Nanobody substitutions at the surface of a transglycosylase SLT domain-containing protein

The nanobody studied here covers a largely helical surface of a transglycosylase SLT domain-containing protein from Gammaproteobacteria. Tyrosines and aliphatic side chains fill the patch, with charged residues along its margins. All structures and binding effects below are inferred by computation, and none has been observed experimentally.

Target sequence: MKGVAFGISLSLIPLSSMAADCFDMAGRDYKIDPDLLRAISWQESRFKIDAIGRNPVTGYGSGLMQIDSQHFNELSRYGIKPDHLLSDACLNIYTGAYYLAQA

Starting nanobody sequence: QVQLVESGGGLVQPGGSLRLSCAASGFTFSIQIMSWVRQAPGEGFEWVSSIFGRRVRLDGDSAKGRFTTSRDDAKNTLYLQMSNLQPEDTGVYYCATLLSFYDGGYYDSWGQGTQVTVSS

Modelled complex:
Amino acid sequence: MKGVAFGISLSLIPLSSMAADCFDMAGRDYKIDPDLLRAISWQESRFKIDAIGRNPVTGYGSGLMQIDSQHFNELSRYGIKPDHLLSDACLNIYTGAYYLAQA
Amino acid sequence: QVQLVESGGGLVQPGGSLRLSCAASGFTFSIQIMSWVRQAPGEGFEWVSSIFGRRVRLDGDSAKGRFTTSRDDAKNTLYLQMSNLQPEDTGVYYCATLLSFYDGGYYDSWGQGTQVTVSS
Repeated sequence: MKGVAFGISLSLIPLSSMAADCFDMAGRDYKIDPDLLRAISWQESRFKIDAIGRNPVTGYGSGLMQIDSQHFNELSRYGIKPDHLLSDACLNIYTGAYYLAQA
Repeated sequence: QVQLVESGGGLVQPGGSLRLSCAASGFTFSIQIMSWVRQAPGEGFEWVSSIFGRRVRLDGDSAKGRFTTSRDDAKNTLYLQMSNLQPEDTGVYYCATLLSFYDGGYYDSWGQGTQVTVSS
């Protein structure tokens, strides 16, 4: 019975479900192929939610989509704090999709 | 040209409810992050909430549990459903978006605001 975890996967289900669902949801909302978003996340962070990509001169990338620190002033006006981009997978994916849709 | 027009404000008693609307035009509404911001008399601006697409909402402390932000991209309209209003919620409510970083020719875009007054 060990490892069945009943609904114990509940803590895993929200995390896994949120990340997987959010590529599809962001793709629908921004009209971007969800598999492109997944490919970017794999290339940028290897799907690590807390990844930091260094650029000590101009900034750094944060999280799944490696959101560039140059965007932090804009994002803060929407209530997004930099550490949210390292802890909230869905927010990070949506933020990445938002900037792709703008380009 | 960008235009944001808020409506739905008014006078309500404490504990009451209001639904604010923001009609948007002049930009691609469906891809923009949209926000509600408020200003109480004699105070600075307070961020209330933001919404990404249809599903991702960020709520300020004043909004959690009482206010729900939503959008209808077919109507280019942002909504704020407010419940259990209290006197400290009194102020002018604005919808806003940040276009300047991407479009190069835009600054922050605001509506004219709608007055919400909570008083017995």

Numbering runs sequentially along each chain and follows no antibody scheme. Each step modifies the current lead, meaning the best design so far, which is initially the starting nanobody.

Relative to the current lead, Ser100Lys makes the predicted interaction neither stronger nor weaker. Neither side chain at this CDR3 position keeps steady contact with the target, so the added charge has no evident partner. The lead is unchanged.

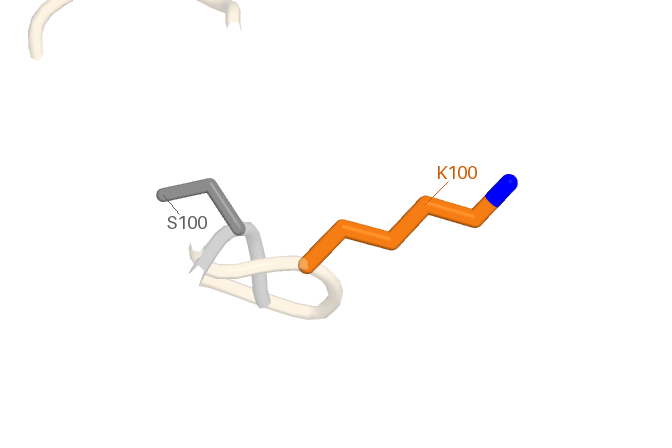
Ser100Lys, with no target residue near enough to draw; close-ups show old side chains in gray, new ones in orange and target residues in blue. Only one of the repeated predictions is pictured each time, with dashes for its possible hydrogen bonds; the text goes by what most predictions agree on, which may be fewer bonds.

If Gly53Asp and Arg55Ile are applied to CDR2, binding is expected to go down, and both are dropped. In the lead, Gly53 grazes target Asp29, Tyr30 and Tyr94, while Arg55 lies against target Met25, near the like charge of Arg28. The variant cannot be placed reliably. An aspartate may crowd the site or repel Asp29, but the two effects are not separable.

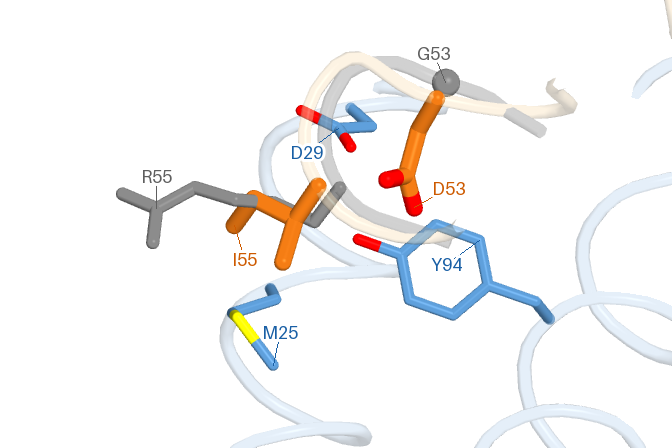
Gly53Asp and Arg55Ile overlaid on the earlier pose, with target Met25, Asp29 and Tyr94.

With Ile33Leu and Leu58Glu, the binder is predicted to bind less tightly, and the lead stays. Ile33 in CDR1 rests against target Tyr78 and Tyr98, and Leu58 in CDR2 against target Ile80 and Leu91. No dependable pose emerges for the variant. Either reshaping the first contact or charging the second could disturb the hydrophobic fit.

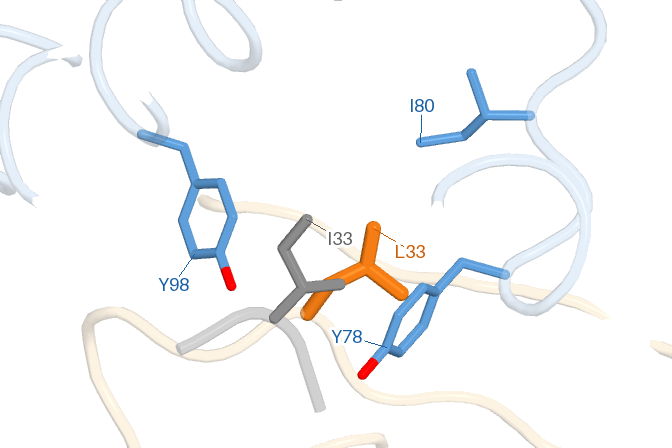
Ile33Leu with target Tyr78, Ile80 and Tyr98.

Leu58Glu combined with Asp108Tyr also weakens the predicted interaction and is discarded. Asp108 in CDR3 has no stable target contact to lose, and the variant's placement is again uncertain. Leu58Glu is never tested alone, but its presence in both weakened variants suggests that a carboxylate is poorly suited to target Ile80 and Leu91.

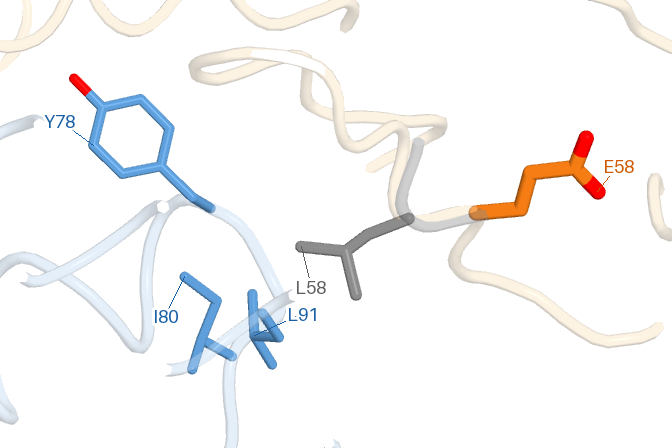
Leu58Glu overlaid on the earlier pose, with target Tyr78, Ile80 and Leu91.

If Tyr102Thr is applied, predicted binding stays flat, and the lead is retained. Neither residue at this CDR3 position engages the target consistently. The neighboring binder residue Phe101 settles against target Glu74, without apparent benefit.

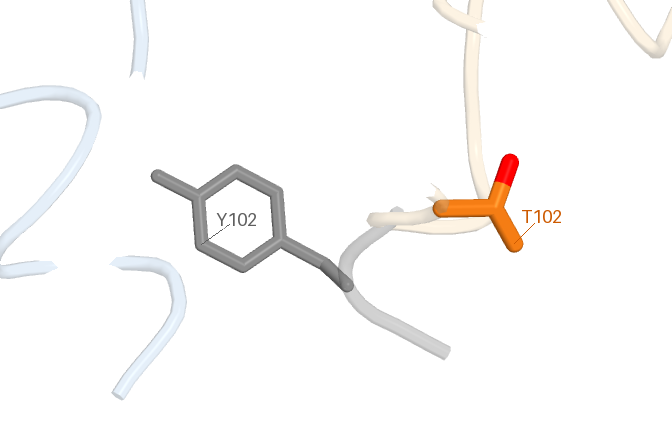
Tyr102Thr, with the old binder overlaid on the new pose and no target residue within drawing range.

With Ile31Asn and Leu98Phe, the modelled binder holds the target about as tightly as before, so neither is adopted. In CDR1, Asn31 keeps the contact with target Ala101 and the backbone hydrogen bond to Gln102, but loses Tyr30. In CDR3, Phe98 preserves the contact with target Glu74 and the backbone hydrogen bond to Tyr78, and its larger ring adds packing against Arg77 and Tyr78. The loss and gain may offset each other.

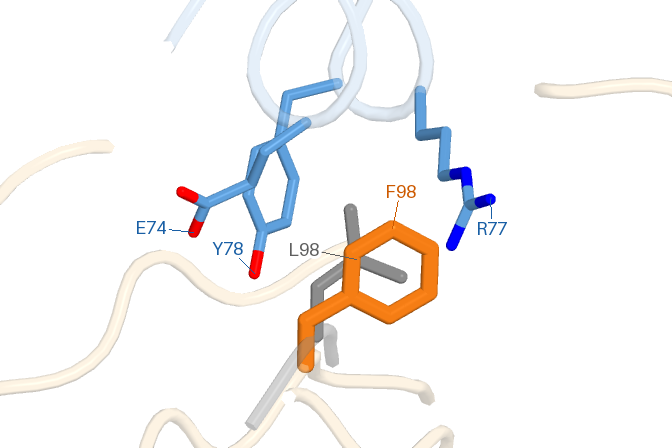
Leu98Phe with target Glu74, Arg77 and Tyr78.

Relative to the current lead, Ser50Asn with Thr97Val makes the predicted interaction weaker, and the pair is set aside. Ser50 in CDR2 sits against target Tyr78 and hydrogen-bonds to its backbone, while Thr97 in CDR3 brushes the same tyrosine. The variant has no trustworthy pose. Asparagine may be too large for the serine's place, and valine lacks threonine's hydroxyl, so either could be responsible.

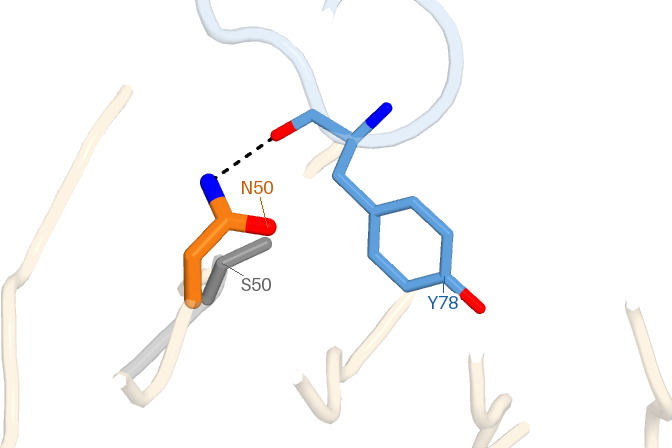
Ser50Asn with target Tyr78.

If Val56Ile and Phe101Gly are applied, binding is expected to go up, and this variant becomes the current lead. Val56 in CDR2 meets target Cys90, Leu91 and Tyr94, whereas Ile56 keeps only Tyr94 in this model. Gly101 gives up the phenylalanine's marginal contacts with target His71 and Glu74, and binder Phe52 and Leu58 both lose target Leu91. These contacts do not explain the gain, and neither substitution can be credited alone.

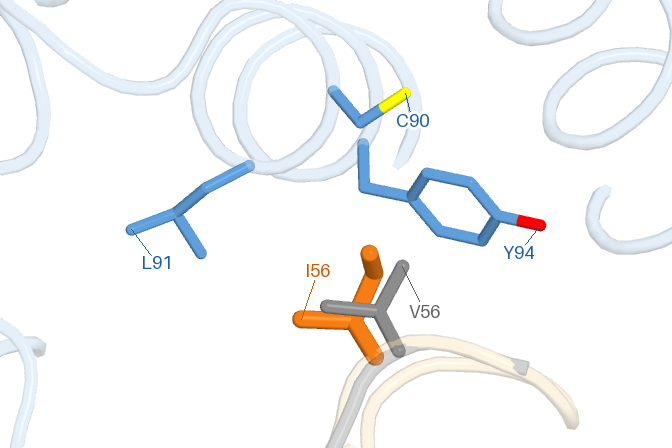
Val56Ile with target Cys90, Leu91 and Tyr94.

With Phe52Ile, the binder is predicted to bind far more tightly, and the substitution is carried forward. Phe52 in CDR2 contacts target Ile80, Tyr94 and Thr95. Ile52 retains the first two, and binder Gln32 gains a hydrogen bond to target Gln102. A plausible reading is that the smaller, branched side chain fits this hydrophobic spot better than a ring, letting CDR1 settle against the target.

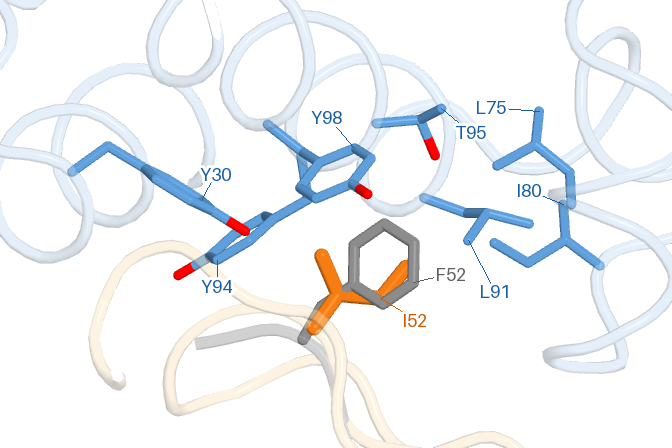
Phe52Ile among target residues including Ile80, Tyr94 and Thr95.

Relative to the current lead, Gly101Ala leaves the predicted interaction essentially unchanged and is not kept. Gly101 only skims target Glu74, and the alanine makes no lasting contact, so its methyl group seems to have nothing to fill.

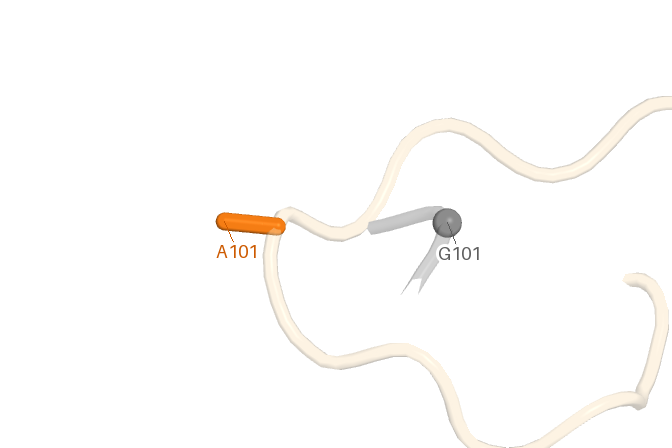
Gly101Ala, with the old binder overlaid on the new pose and no target residue close enough to show.

If Gln32Asn and Arg54Lys are applied, predicted binding goes down, and the lead stands. The shorter Asn32 loses the hydrogen bond to target Gln102 and makes only glancing contact with it and Tyr98. Lys54 in CDR2 keeps the packing and backbone hydrogen bond with target Asp29 but loses the salt bridge. Both substitutions are conservative, yet each removes a polar link, suggesting that reach and geometry matter here.

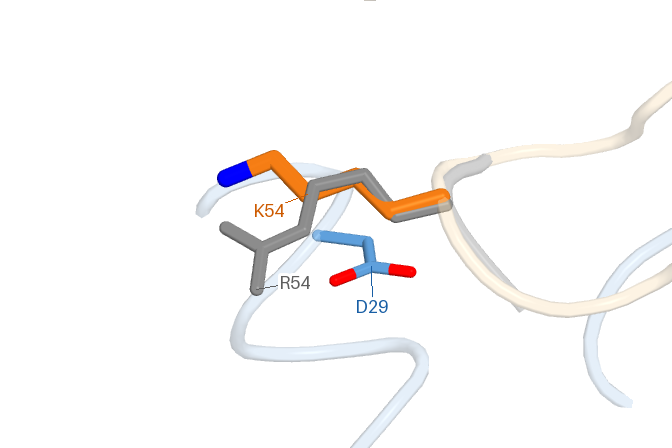
Arg54Lys with target Asp29.

With Ser35His and Gly101Asp, the binder is expected to bind far less tightly, and both are rejected. Ser35 in CDR1 lies at the fringe of target Tyr78, whereas His35 presses against it. Binder Ser50 loses its packing and hydrogen bond with that residue, and Gln32 loses its bond to target Gln102, although Ile56 gains target Leu91. The histidine may crowd Tyr78. Asp101 makes no steady contact, but repulsion from nearby target Glu74 cannot be excluded.

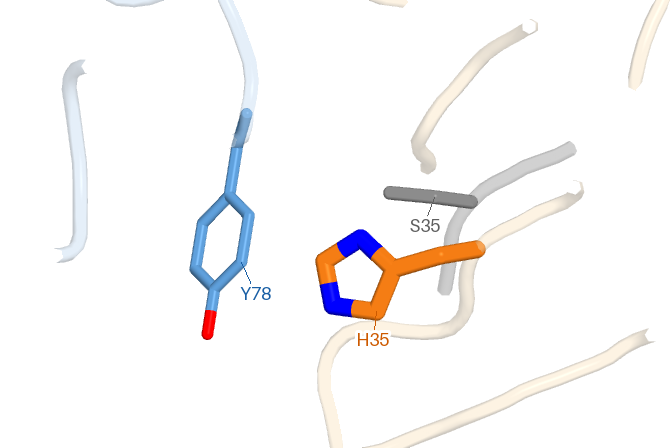
Ser35His with target Tyr78.

Relative to the current lead, Ile31Tyr with Ile33Ser makes the predicted interaction much weaker, so the lead remains. Ile31 contacts target Tyr30 and Ala101 and bonds through its backbone to Gln102, while Ile33 spans target Tyr78 and Tyr98. The variant yields no credible pose. Tyrosine may be too bulky at the first site, and serine too small and polar to cover two aromatic rings at the second.

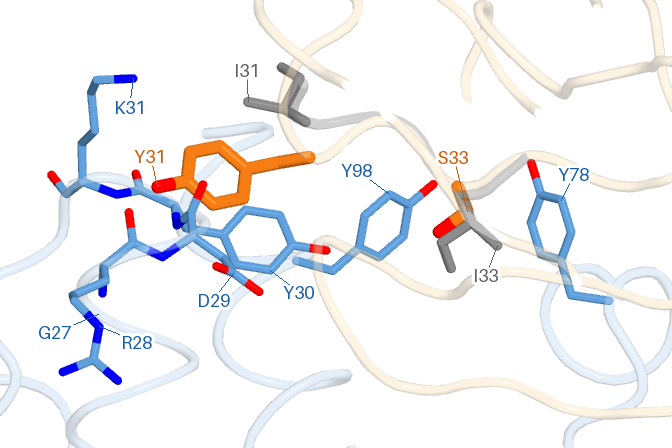
Ile31Tyr and Ile33Ser overlaid on the earlier pose, with target residues including Tyr30, Tyr78 and Tyr98.

If Ser100Lys and Tyr106Leu are applied to CDR3, binding is predicted to go up, and the pair joins the lead. Lys100 still has no steady partner, but Leu106 nestles against target Arg77, which the tyrosine scarcely reached. Binder Thr97 gains a hydrogen bond to target Tyr78, and binder Tyr102 now meets target Asn73 and Glu74. Since Ser100Lys alone was neutral in the starting design, the leucine is the likelier cause, perhaps by letting the loop lie closer.

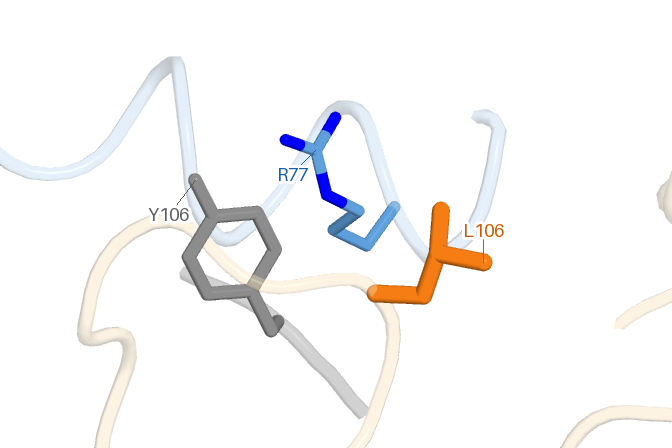
Tyr106Leu with target Arg77.

With Leu58Ile and Gly105Arg, the binder is predicted to bind about as tightly, and the lead is kept. Ile58 stays on target Ile80 and trades Leu91, which the leucine touches in this lead, for Gly79. In CDR3, Arg105 loses the glycine's backbone hydrogen bond to target Arg77 and makes only slight contact. The pair is tolerated, possibly because position 58 remains hydrophobic.

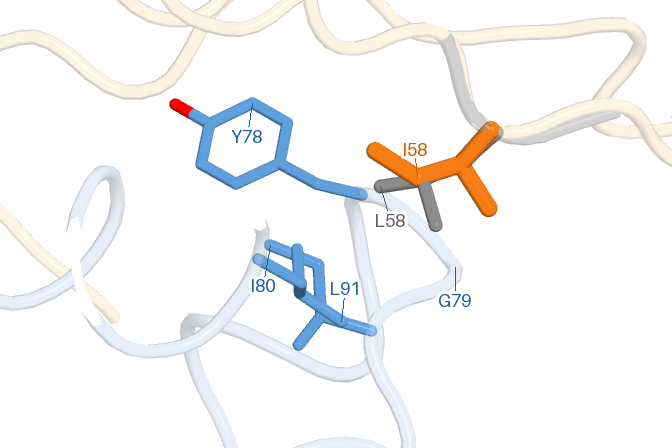
Leu58Ile with target Tyr78, Gly79, Ile80 and Leu91.

Relative to the current lead, Ile56Met with Leu106Gln makes the predicted interaction neither stronger nor weaker, and neither is taken up. Met56 adds target Leu91 to the isoleucine's present contacts, Cys90 and Tyr94. Gln106 leaves target Arg77 to contact and hydrogen-bond with Glu74. Binder Trp47 gains a hydrogen bond to the target Tyr78 backbone, and binder Arg55 gains a salt bridge and backbone hydrogen bond to target Asp29. However, binder Tyr102 loses its links to target Asn73, Glu74 and Arg77, which may cancel these gains.

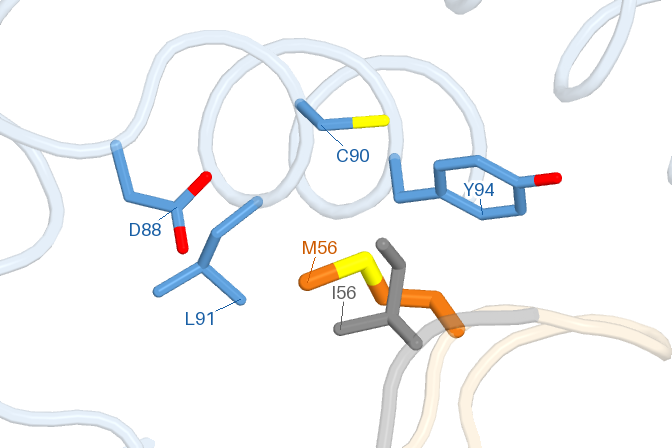
Ile56Met with target Asp88, Cys90, Leu91 and Tyr94.

The best design overall carries Phe52Ile, Val56Ile, Ser100Lys, Phe101Gly and Tyr106Leu. Its interface is modelled with confidence, and its predicted binding is far stronger than that of the starting nanobody.

Final nanobody sequence: QVQLVESGGGLVQPGGSLRLSCAASGFTFSIQIMSWVRQAPGEGFEWVSSIIGRRIRLDGDSAKGRFTTSRDDAKNTLYLQMSNLQPEDTGVYYCATLLKGYDGGLYDSWGQGTQVTVSS

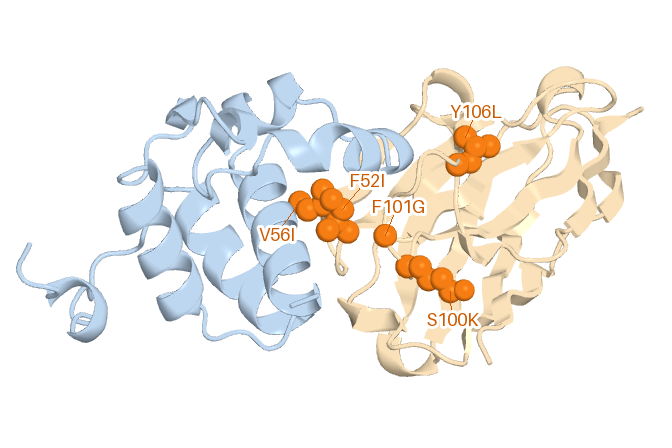
The final complex, with the target in pale blue, the binder in pale orange and side chains that differ from the start as orange spheres.

The predictions favor aliphatic side chains over the target's hydrophobic center. The clearest preference is isoleucine over phenylalanine at binder position 52, facing target Ile80 and Tyr94. Binder Ile33 covers target Tyr78 and Tyr98, while positions 56 and 58 accommodate several nonpolar residues near target Cys90, Leu91 and Ile80. Target Tyr78 is a hub, contacted by binder Trp47, Ser50, Thr97, Leu98 and Tyr107, and small residues appear preferable beside it at binder positions 35 and 50.

At the margins, the models favor binder Gln32 reaching target Gln102, Arg54 pairing with target Asp29, and Leu106 and Tyr102 lying against target Arg77. Binder positions 100 and 101 make little direct contact. The changes to avoid, all inferred from paired substitutions, are acidic residues at binder positions 53 and 58, added bulk at 31, 35 and 50, a small polar residue at 33, and shorter side chains at 32 and 54.